The target is a DUF1659 domain-containing protein from Phascolarctobacterium: MTINQQLIKRSLVINVEDGVNADGSTRTKSRTYSEIKEDSQVDKLFEAGNALAGLMANNMVNIMLNDRSELVEE

The starting binder is an antibody Fv: VH: QVQLVQSGAEVKKPGASVKVSCKASGYTFTDYDIHWVRQAPGQGLEWMGRILTSSGATKYAPRLQDRVTMTRDTSTSTVYMELSSLRSEDTAVYYCAREDEDNGVMLYWGQGTTVTVSS VL: DVVMTQSPLSLPVTLGQPASISCKSSQSLLLLDVIDFLNWFQQRPGQSPRRLIYEVSSRDSGVPDRFSGSGSGTDFTLKISRVEAEDVGVYYCMQNMQEPFTFGQGTRLEIK

Co-folded model of the target and the binder:
């Protein structure tokens, strides 16, 4: 019995600065892109995230990858 | 529930200006950008620009940037689009639309405001 | 500006039959081999536009699964597996890769 992990959804999350909260802390805003090509390399994902943050004209906070996988028996 | 309610129809003469309002409800107004899109009679859709409701910063389509101004009033949760030096080709339905919570693409639309420019 | 070209511009379809709409962009909408920036909107007679599909193939909430999107780069397709009377309207593709965002000319779907 072999159990494999199969990626079924990959999302790229870009967090950027978006003003200041009432307590003086940095307010942030997210963009989430859900139809990421599943064979994308992390170097390309990071580069794409920076390009997308640049299009938003906001200072980038971080770039995150959110993966969901199914465990399947083969 | 997210709702965008626009001001009523307008009839204008060439050379005048029009200011259309879009009142938002059902969410925190400053969290999401508002776009404006217009549609001339029997024609397709044209993106006019967007306003960041958090800061008031704007980006306009190059074809319109000399004539369009977008503003917002956070105390009334209202966005305004003003188009000056009106021409007959500006006759259209004008829509406001709020961006998606995730990808920033228009998702929630106002009912549209008909602007007619005629001599 | 990115030019979006749809075909056909008029699409008469028999109820219950499939429909297919093509959208081509003047530039690739695929960013760094990662994601395509193509959306589909529906406008029923007398109504505001409604987003159906974002990021090529993801359906918005409440959109029936008979609607599907596919494609990458410069060529994209919207399919309706079984056309229903409520599907009458104009369908627009739109790119959000760069501003100004641009729409296709629209495809008018009618029941014949």
């Amino acid at each position: 019995m072999t159990i494999n992990q199969q990626l079924i959804k990959r999302s790229l999350v870009i967090n950027v600065e978006d003003g200041v909260n009432a307590d003086g802390s940095t307010r942030t805003k997210s963009r989430t892109y859900s139809e990421i090509k599943e064979d994308s390399q992390v170097d390309k994902l990071f580069e794409a995230g920076n390009a997308l943050a640049g299009l938003m004209a906001n200072n980038m906070v971080n770039i995150m990858l959110n993966d969901r996988s199914e465990l399947v028996e083969e | 529930q997210v709702q965008l309610v626009q001001s009523g129809a307008e009839v204008k003469k060439p050379g005048a200006s029009v200011k259309v309002s879009c009142k938002a409800s059902g969410y925190t107004f400053t969290d999401y950008d508002i776009h404006w899109v217009r549609q001339a009679p029997g024609q397709g859709l044209e993106w006019m620009g967007r306003i960041l409701t958090s800061s008031g910063a704007t980006k306009y389509a190059p074809r319109l940037q000399d004539r369009v101004t977008m503003t917002r009033d956070t105390s009334t949760s209202t966005v305004y689009m003003e188009l000056s030096s009106l021409r007959s080709e500006d006759t259209a339905v004008y829509y406001c639309a709020r961006e998606d919570e995730d990808n920033g693409v228009m998702l929630y639309w106002g009912q549209g405001t008909t602007v007619t420019v005629s001599s | 500006d990115v030019v979006m070209t749809q075909s056909p511009l008029s699409l008469p379809v028999t109820l219950g039959q499939p429909a297919s709409i093509s959208c081509k962009s003047s530039q690739s909408l695929l960013l760094l081999d990662v994601i395509d920036f193509l959306n589909w909107f529906q406008q029923r007679p007398g109504q505001s536009p409604r987003r159906l599909i974002y990021e090529v193939s993801s359906r918005d909430s409440g959109v029936p699964d008979r609607f599907s999107g596919s494609g990458s780069g410069t060529d994209f397709t919207l399919k309706i597996s079984r056309v229903e009377a409520e599907d009458v309207g104009v369908y627009y593709c739109m790119q959000n890769m760069q501003e100004p965002f641009t729409f296709g000319q629209g495809t008018r779907l009618e029941i014949k």

The site comprises target strands bearing Arg27, Lys29, Arg31 and Tyr33, a loop through Lys37, and a helical face around Ala48 and Leu52. Binder residues are marked heavy or light, unmarked residues belong to the target, and numbering is sequential along each chain. All structures and effects are computed predictions, with no laboratory measurement behind them.

The first step combines heavy S54H with light V34D/I35L. Heavy Ser54 hydrogen-bonds to Asp18, light Val34 lies against Ile36, Lys44, Leu45 and Ala48, and light Ile35 against Tyr33, Glu35 and Ile36. Think of this set as a large predicted downgrade to binding. The variant cannot be placed reliably, though burying a charge at light 34 is a plausible cause.

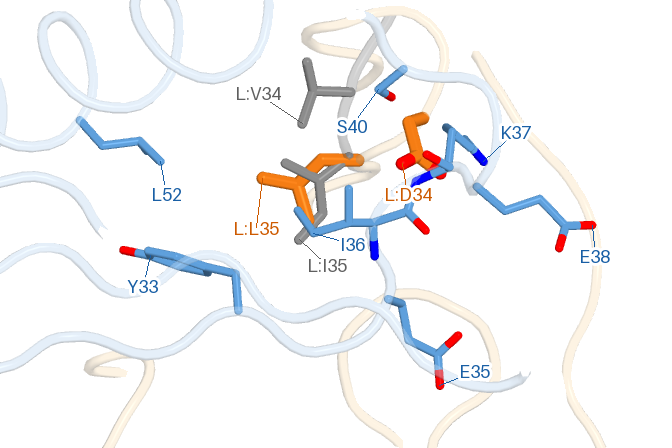
Light V34D/I35L is overlaid on the earlier pose near Tyr33, Ile36 and Lys37, with old side chains gray, new ones orange and target residues blue. Only one of the repeated predictions is pictured each time, with dashes for its possible hydrogen bonds; the text follows the consensus of the predictions, so the two can differ.

Light L32S replaces a leucine resting on Glu47 and Ala48. The change seems to do little to predicted binding, and the working design stands. Serine keeps both contacts, and light Leu31 gains Ala51 while light Asp33 loses its Lys44 salt bridge, shifts that may cancel.

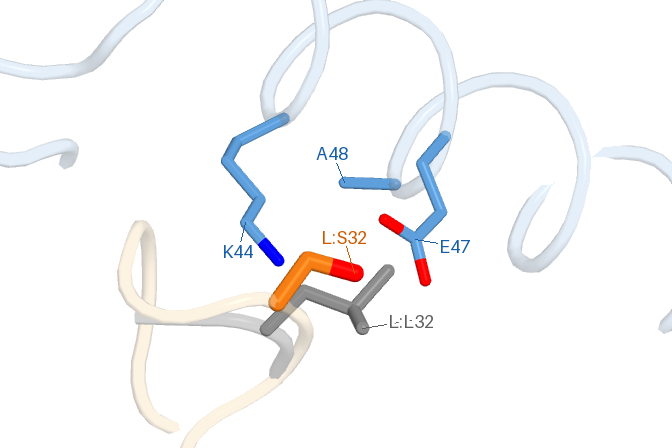
Light L32S is shown with Lys44, Glu47 and Ala48.

Heavy E99D with light I35L/E55Y alters heavy Glu99, which pairs with Lys29 and Arg31, and two light residues touching Tyr33 and Glu35. This variant is a weaker predicted binder than the working design. Its placement is uncertain, but a shorter acid might reach the basic pair less easily.

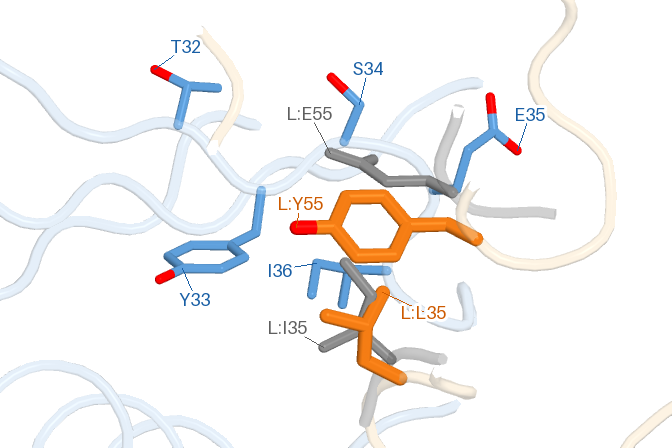
Light I35L/E55Y is shown along Thr32 to Ile36.

Light L32S/M97I/E99L revisits the leucine on Glu47 and Ala48, along with light Met97, which grazes Leu55, and light Glu99, which has no lasting contact. According to the structural model, the combination increases binding, and it becomes the working design. Contacts shift much as with L32S alone, and light Leu30 now meets Lys37. Since L32S alone is neutral, the other substitutions probably contribute, although their unchanged contacts do not show how.

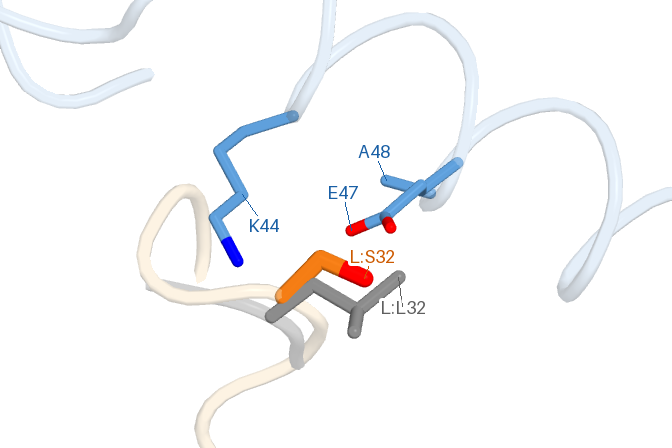
Light L32S appears beside Lys44, Glu47 and Ala48.

Heavy D102L comes with light L30W/F37N. Heavy Asp102 touches Thr32 and pairs with its backbone, light Leu30 touches Lys37, and light Phe37 lies on Tyr33 and Leu52. If these substitutions go ahead, the working design is expected to remain the better binder. Backbone pairing survives, but light Asn37 misses Leu52, light Asp36 loses its Lys37 salt bridge, and heavy Arg50 nears the like-charged Arg31. Any of these could be costly.

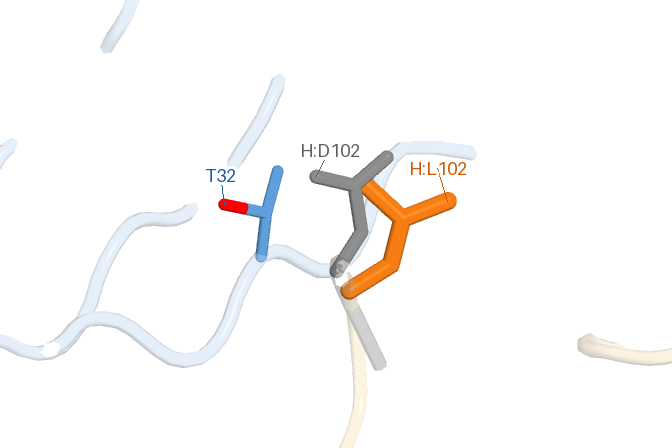
Heavy D102L is shown with Thr32.

In heavy L52D with light L30F/D36G, the heavy leucine skims Lys29, Ala57 and Asn58, while both original light residues engage Lys37. Think of this step as a downgrade to modelled binding. The binder shifts, and heavy Asp52 pairs with Lys29 but sits near Asp18. Repulsion there, with lost salt bridges to Arg27, Arg31 and Lys37, probably outweighs the new pair.

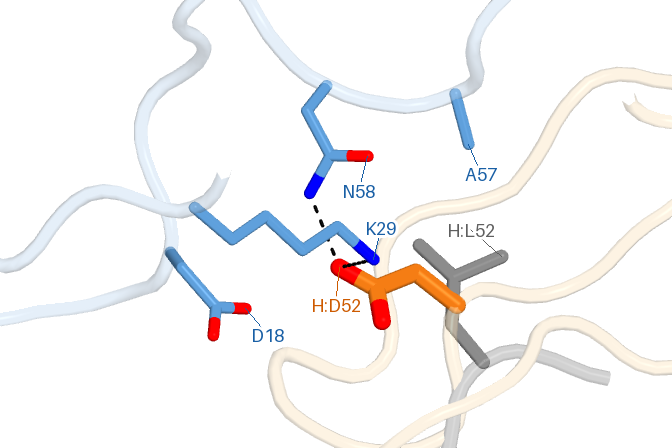
Heavy L52D is shown among Asp18, Lys29, Ala57 and Asn58.

Heavy D102E with light D33N/S58K changes the partner of Thr32, an aspartate lightly touching Lys37 and Lys44, and a serine hydrogen-bonded to Glu35. The change seems to hurt predicted binding. Light Lys58 forms a salt bridge with Glu35, but the backbone hydrogen bonds from heavy 102 to Thr32 and light Val34 to Lys37 disappear, perhaps costing more than the bridge returns.

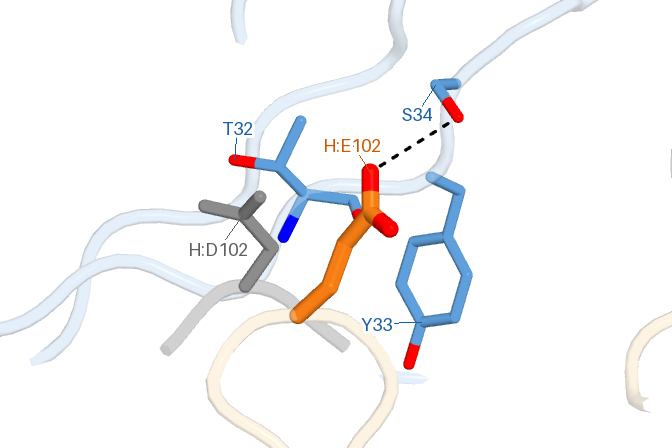
Heavy D102E is shown with Thr32, Tyr33 and Ser34.

Heavy D33W/S54N/N103W replaces an acid bridging Lys29 and Arg31, the serine bonded to Asp18, and an asparagine against Tyr33. This variant is predicted to be a far weaker binder than the working design. No dependable arrangement emerges. Removing a doubly paired charge while adding two bulky rings may disrupt the fit against the strands.

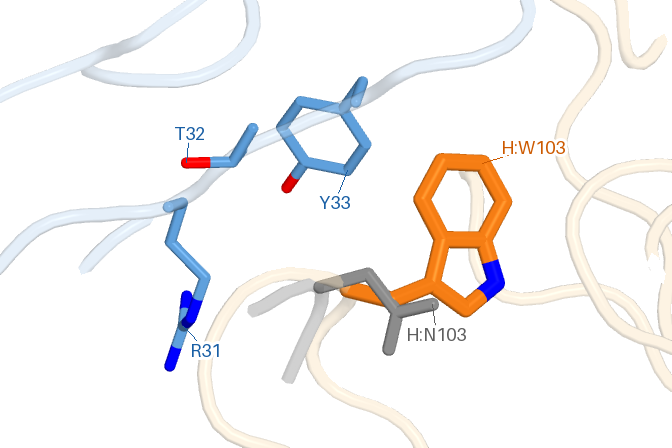
Heavy N103W is overlaid on the earlier pose beside Arg31, Thr32 and Tyr33.

Light L30I/S32Q/S57N alters the leucine on Lys37, the serine on Glu47 and Ala48, and a serine grazing Glu35. According to the structural model, it decreases binding. The contacts persist and light Gln32 adds Lys44, so they leave the decline unexplained.

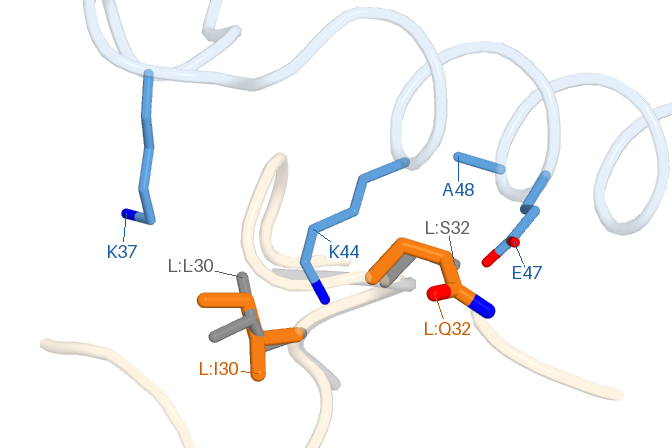
Light L30I/S32Q is shown with Lys37, Lys44, Glu47 and Ala48.

Heavy S54Y/N103Q changes partners of Asp18 and Tyr33, while the accompanying light V34E replaces a valine that touches Ser40, Lys44 and Leu45 and bonds to the Lys37 backbone. If this set goes ahead, the working design will still be the better predicted binder. Heavy Tyr54 spreads across Asp18 to Val20 and Arg27, and heavy Gln103 keeps Tyr33, but Lys37 loses both its backbone bond and its salt bridge. As with light V34D, an acid may be ill suited to this partly hydrophobic niche.

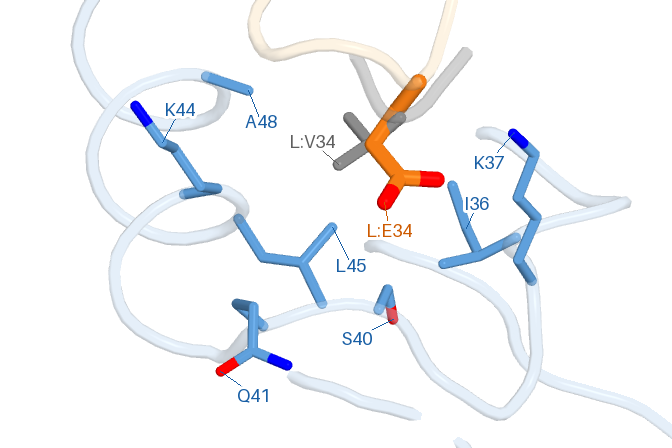
Light V34E is shown among Ile36, Lys37, Ser40, Lys44 and Leu45.

Heavy R50S/D102S with light S32F replaces an arginine skimming Ala57, the aspartate on Thr32, and the serine on Glu47 and Ala48. Think of the trio as a computed downgrade to binding. Heavy Ser50 has no stable contact, heavy Ser102 keeps only the backbone bond, and light Phe32 adds Lys44. These modest changes point to no clear cause.

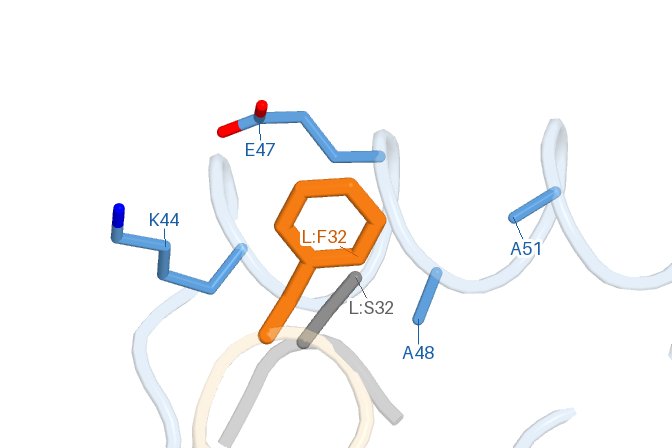
Light S32F is shown with Lys44, Glu47, Ala48 and Ala51.

Light L31G/S32F/S57T changes a leucine covering Ala48, Ala51 and Leu52, the adjacent serine on the helix, and the serine near Glu35. The change seems to hurt greatly in the prediction. Glycine loses the helix contacts, while phenylalanine touches Ala48 and Ala51. Losing the leucine's hydrophobic cover is the likeliest reason, although it is not tested alone.

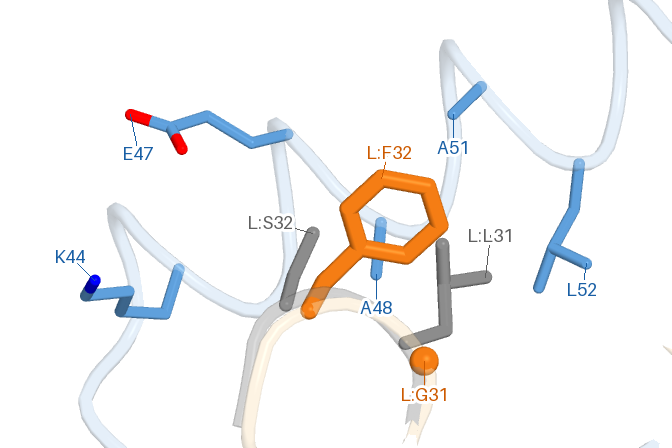
Light L31G/S32F is shown with Glu47, Ala48, Ala51 and Leu52.

Heavy D102E/N103D with light D36N alters the partners of Thr32, Tyr33 and Lys37, respectively. This variant is modelled as a weaker binder than the working design. Heavy Glu102 retains backbone pairing, but heavy Asp103 only brushes Tyr33, and Lys37 loses its salt bridge and backbone bond. A looser hold on the target loop may again be responsible.

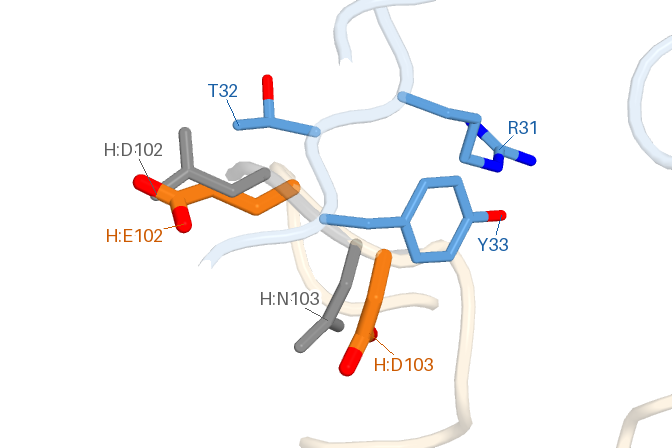
Heavy D102E/N103D is shown with Arg31, Thr32 and Tyr33.

Heavy D102E/N103S with light F37L changes the partners of Thr32 and Tyr33 and the phenylalanine spanning Tyr33 and Leu52. According to the structural model, this increases binding, and all three substitutions enter the working design. Light Leu37 keeps Tyr33 and heavy Lys59 gains Ala57, yet both new heavy residues make only marginal contact and light Glu55 leaves Tyr33. The contacts do not account for the gain.

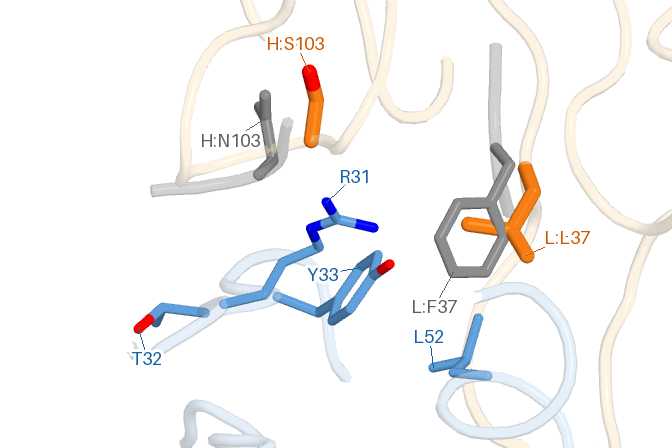
Light F37L and heavy N103S are shown with Arg31, Thr32, Tyr33 and Leu52.

Heavy S103N restores asparagine where serine grazes Arg31 and Tyr33. If it goes ahead, the working design is predicted to be outperformed, so the substitution is kept. Heavy Asn103 rests against Tyr33 and makes a backbone hydrogen bond to it. Heavy Glu102 pairs with the Thr32 backbone, heavy Glu99 bridges to Lys29, and light Glu55 returns to Tyr33. This isolated substitution suggests that asparagine helps seat its loop along the target strand.

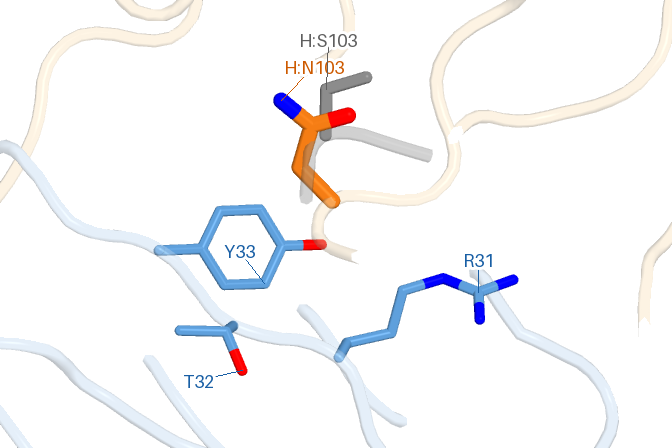
Heavy S103N is shown with Arg31, Thr32 and Tyr33.

The best design overall carries heavy D102E and light L32S/F37L/M97I/E99L, has a confidently modelled interface, and is predicted to bind far better than the start: VH: QVQLVQSGAEVKKPGASVKVSCKASGYTFTDYDIHWVRQAPGQGLEWMGRILTSSGATKYAPRLQDRVTMTRDTSTSTVYMELSSLRSEDTAVYYCAREDEENGVMLYWGQGTTVTVSS VL: DVVMTQSPLSLPVTLGQPASISCKSSQSLLLSDVIDLLNWFQQRPGQSPRRLIYEVSSRDSGVPDRFSGSGSGTDFTLKISRVEAEDVGVYYCMQNIQLPFTFGQGTRLEIK

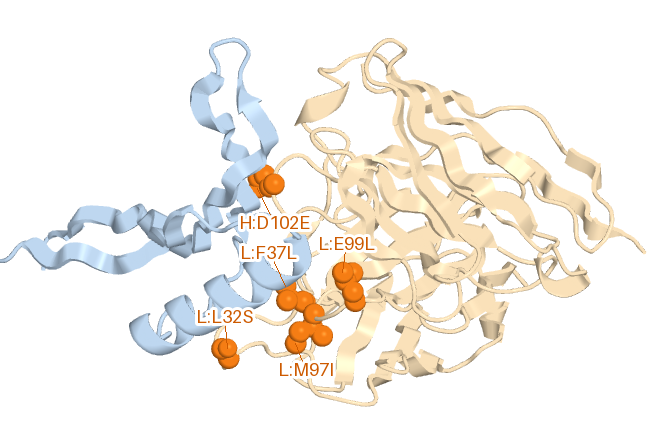
The final complex is shown with the target pale blue, the binder pale orange and side chains that differ from the start as orange spheres.

Against this target, the predictions favor acids at heavy 31, 33 and 99 facing Arg27, Lys29 and Arg31, backbone pairing between heavy 102 and Thr32, and asparagine at heavy 103 on Tyr33. They favor aliphatic side chains at light 31 and 34 against the helix and at light 35 and 37 around Tyr33, with serine tolerated at light 32. The target loop is held by aspartate at light 36, paired with Lys37, and by hydrogen bonds from light Glu55 and Ser58. The predictions disfavor designs with an acid at light 34, glycine at light 31, tryptophans at heavy 33 and 103, or no salt bridge to Lys37, although each of these cautions rests on substitutions made in combination.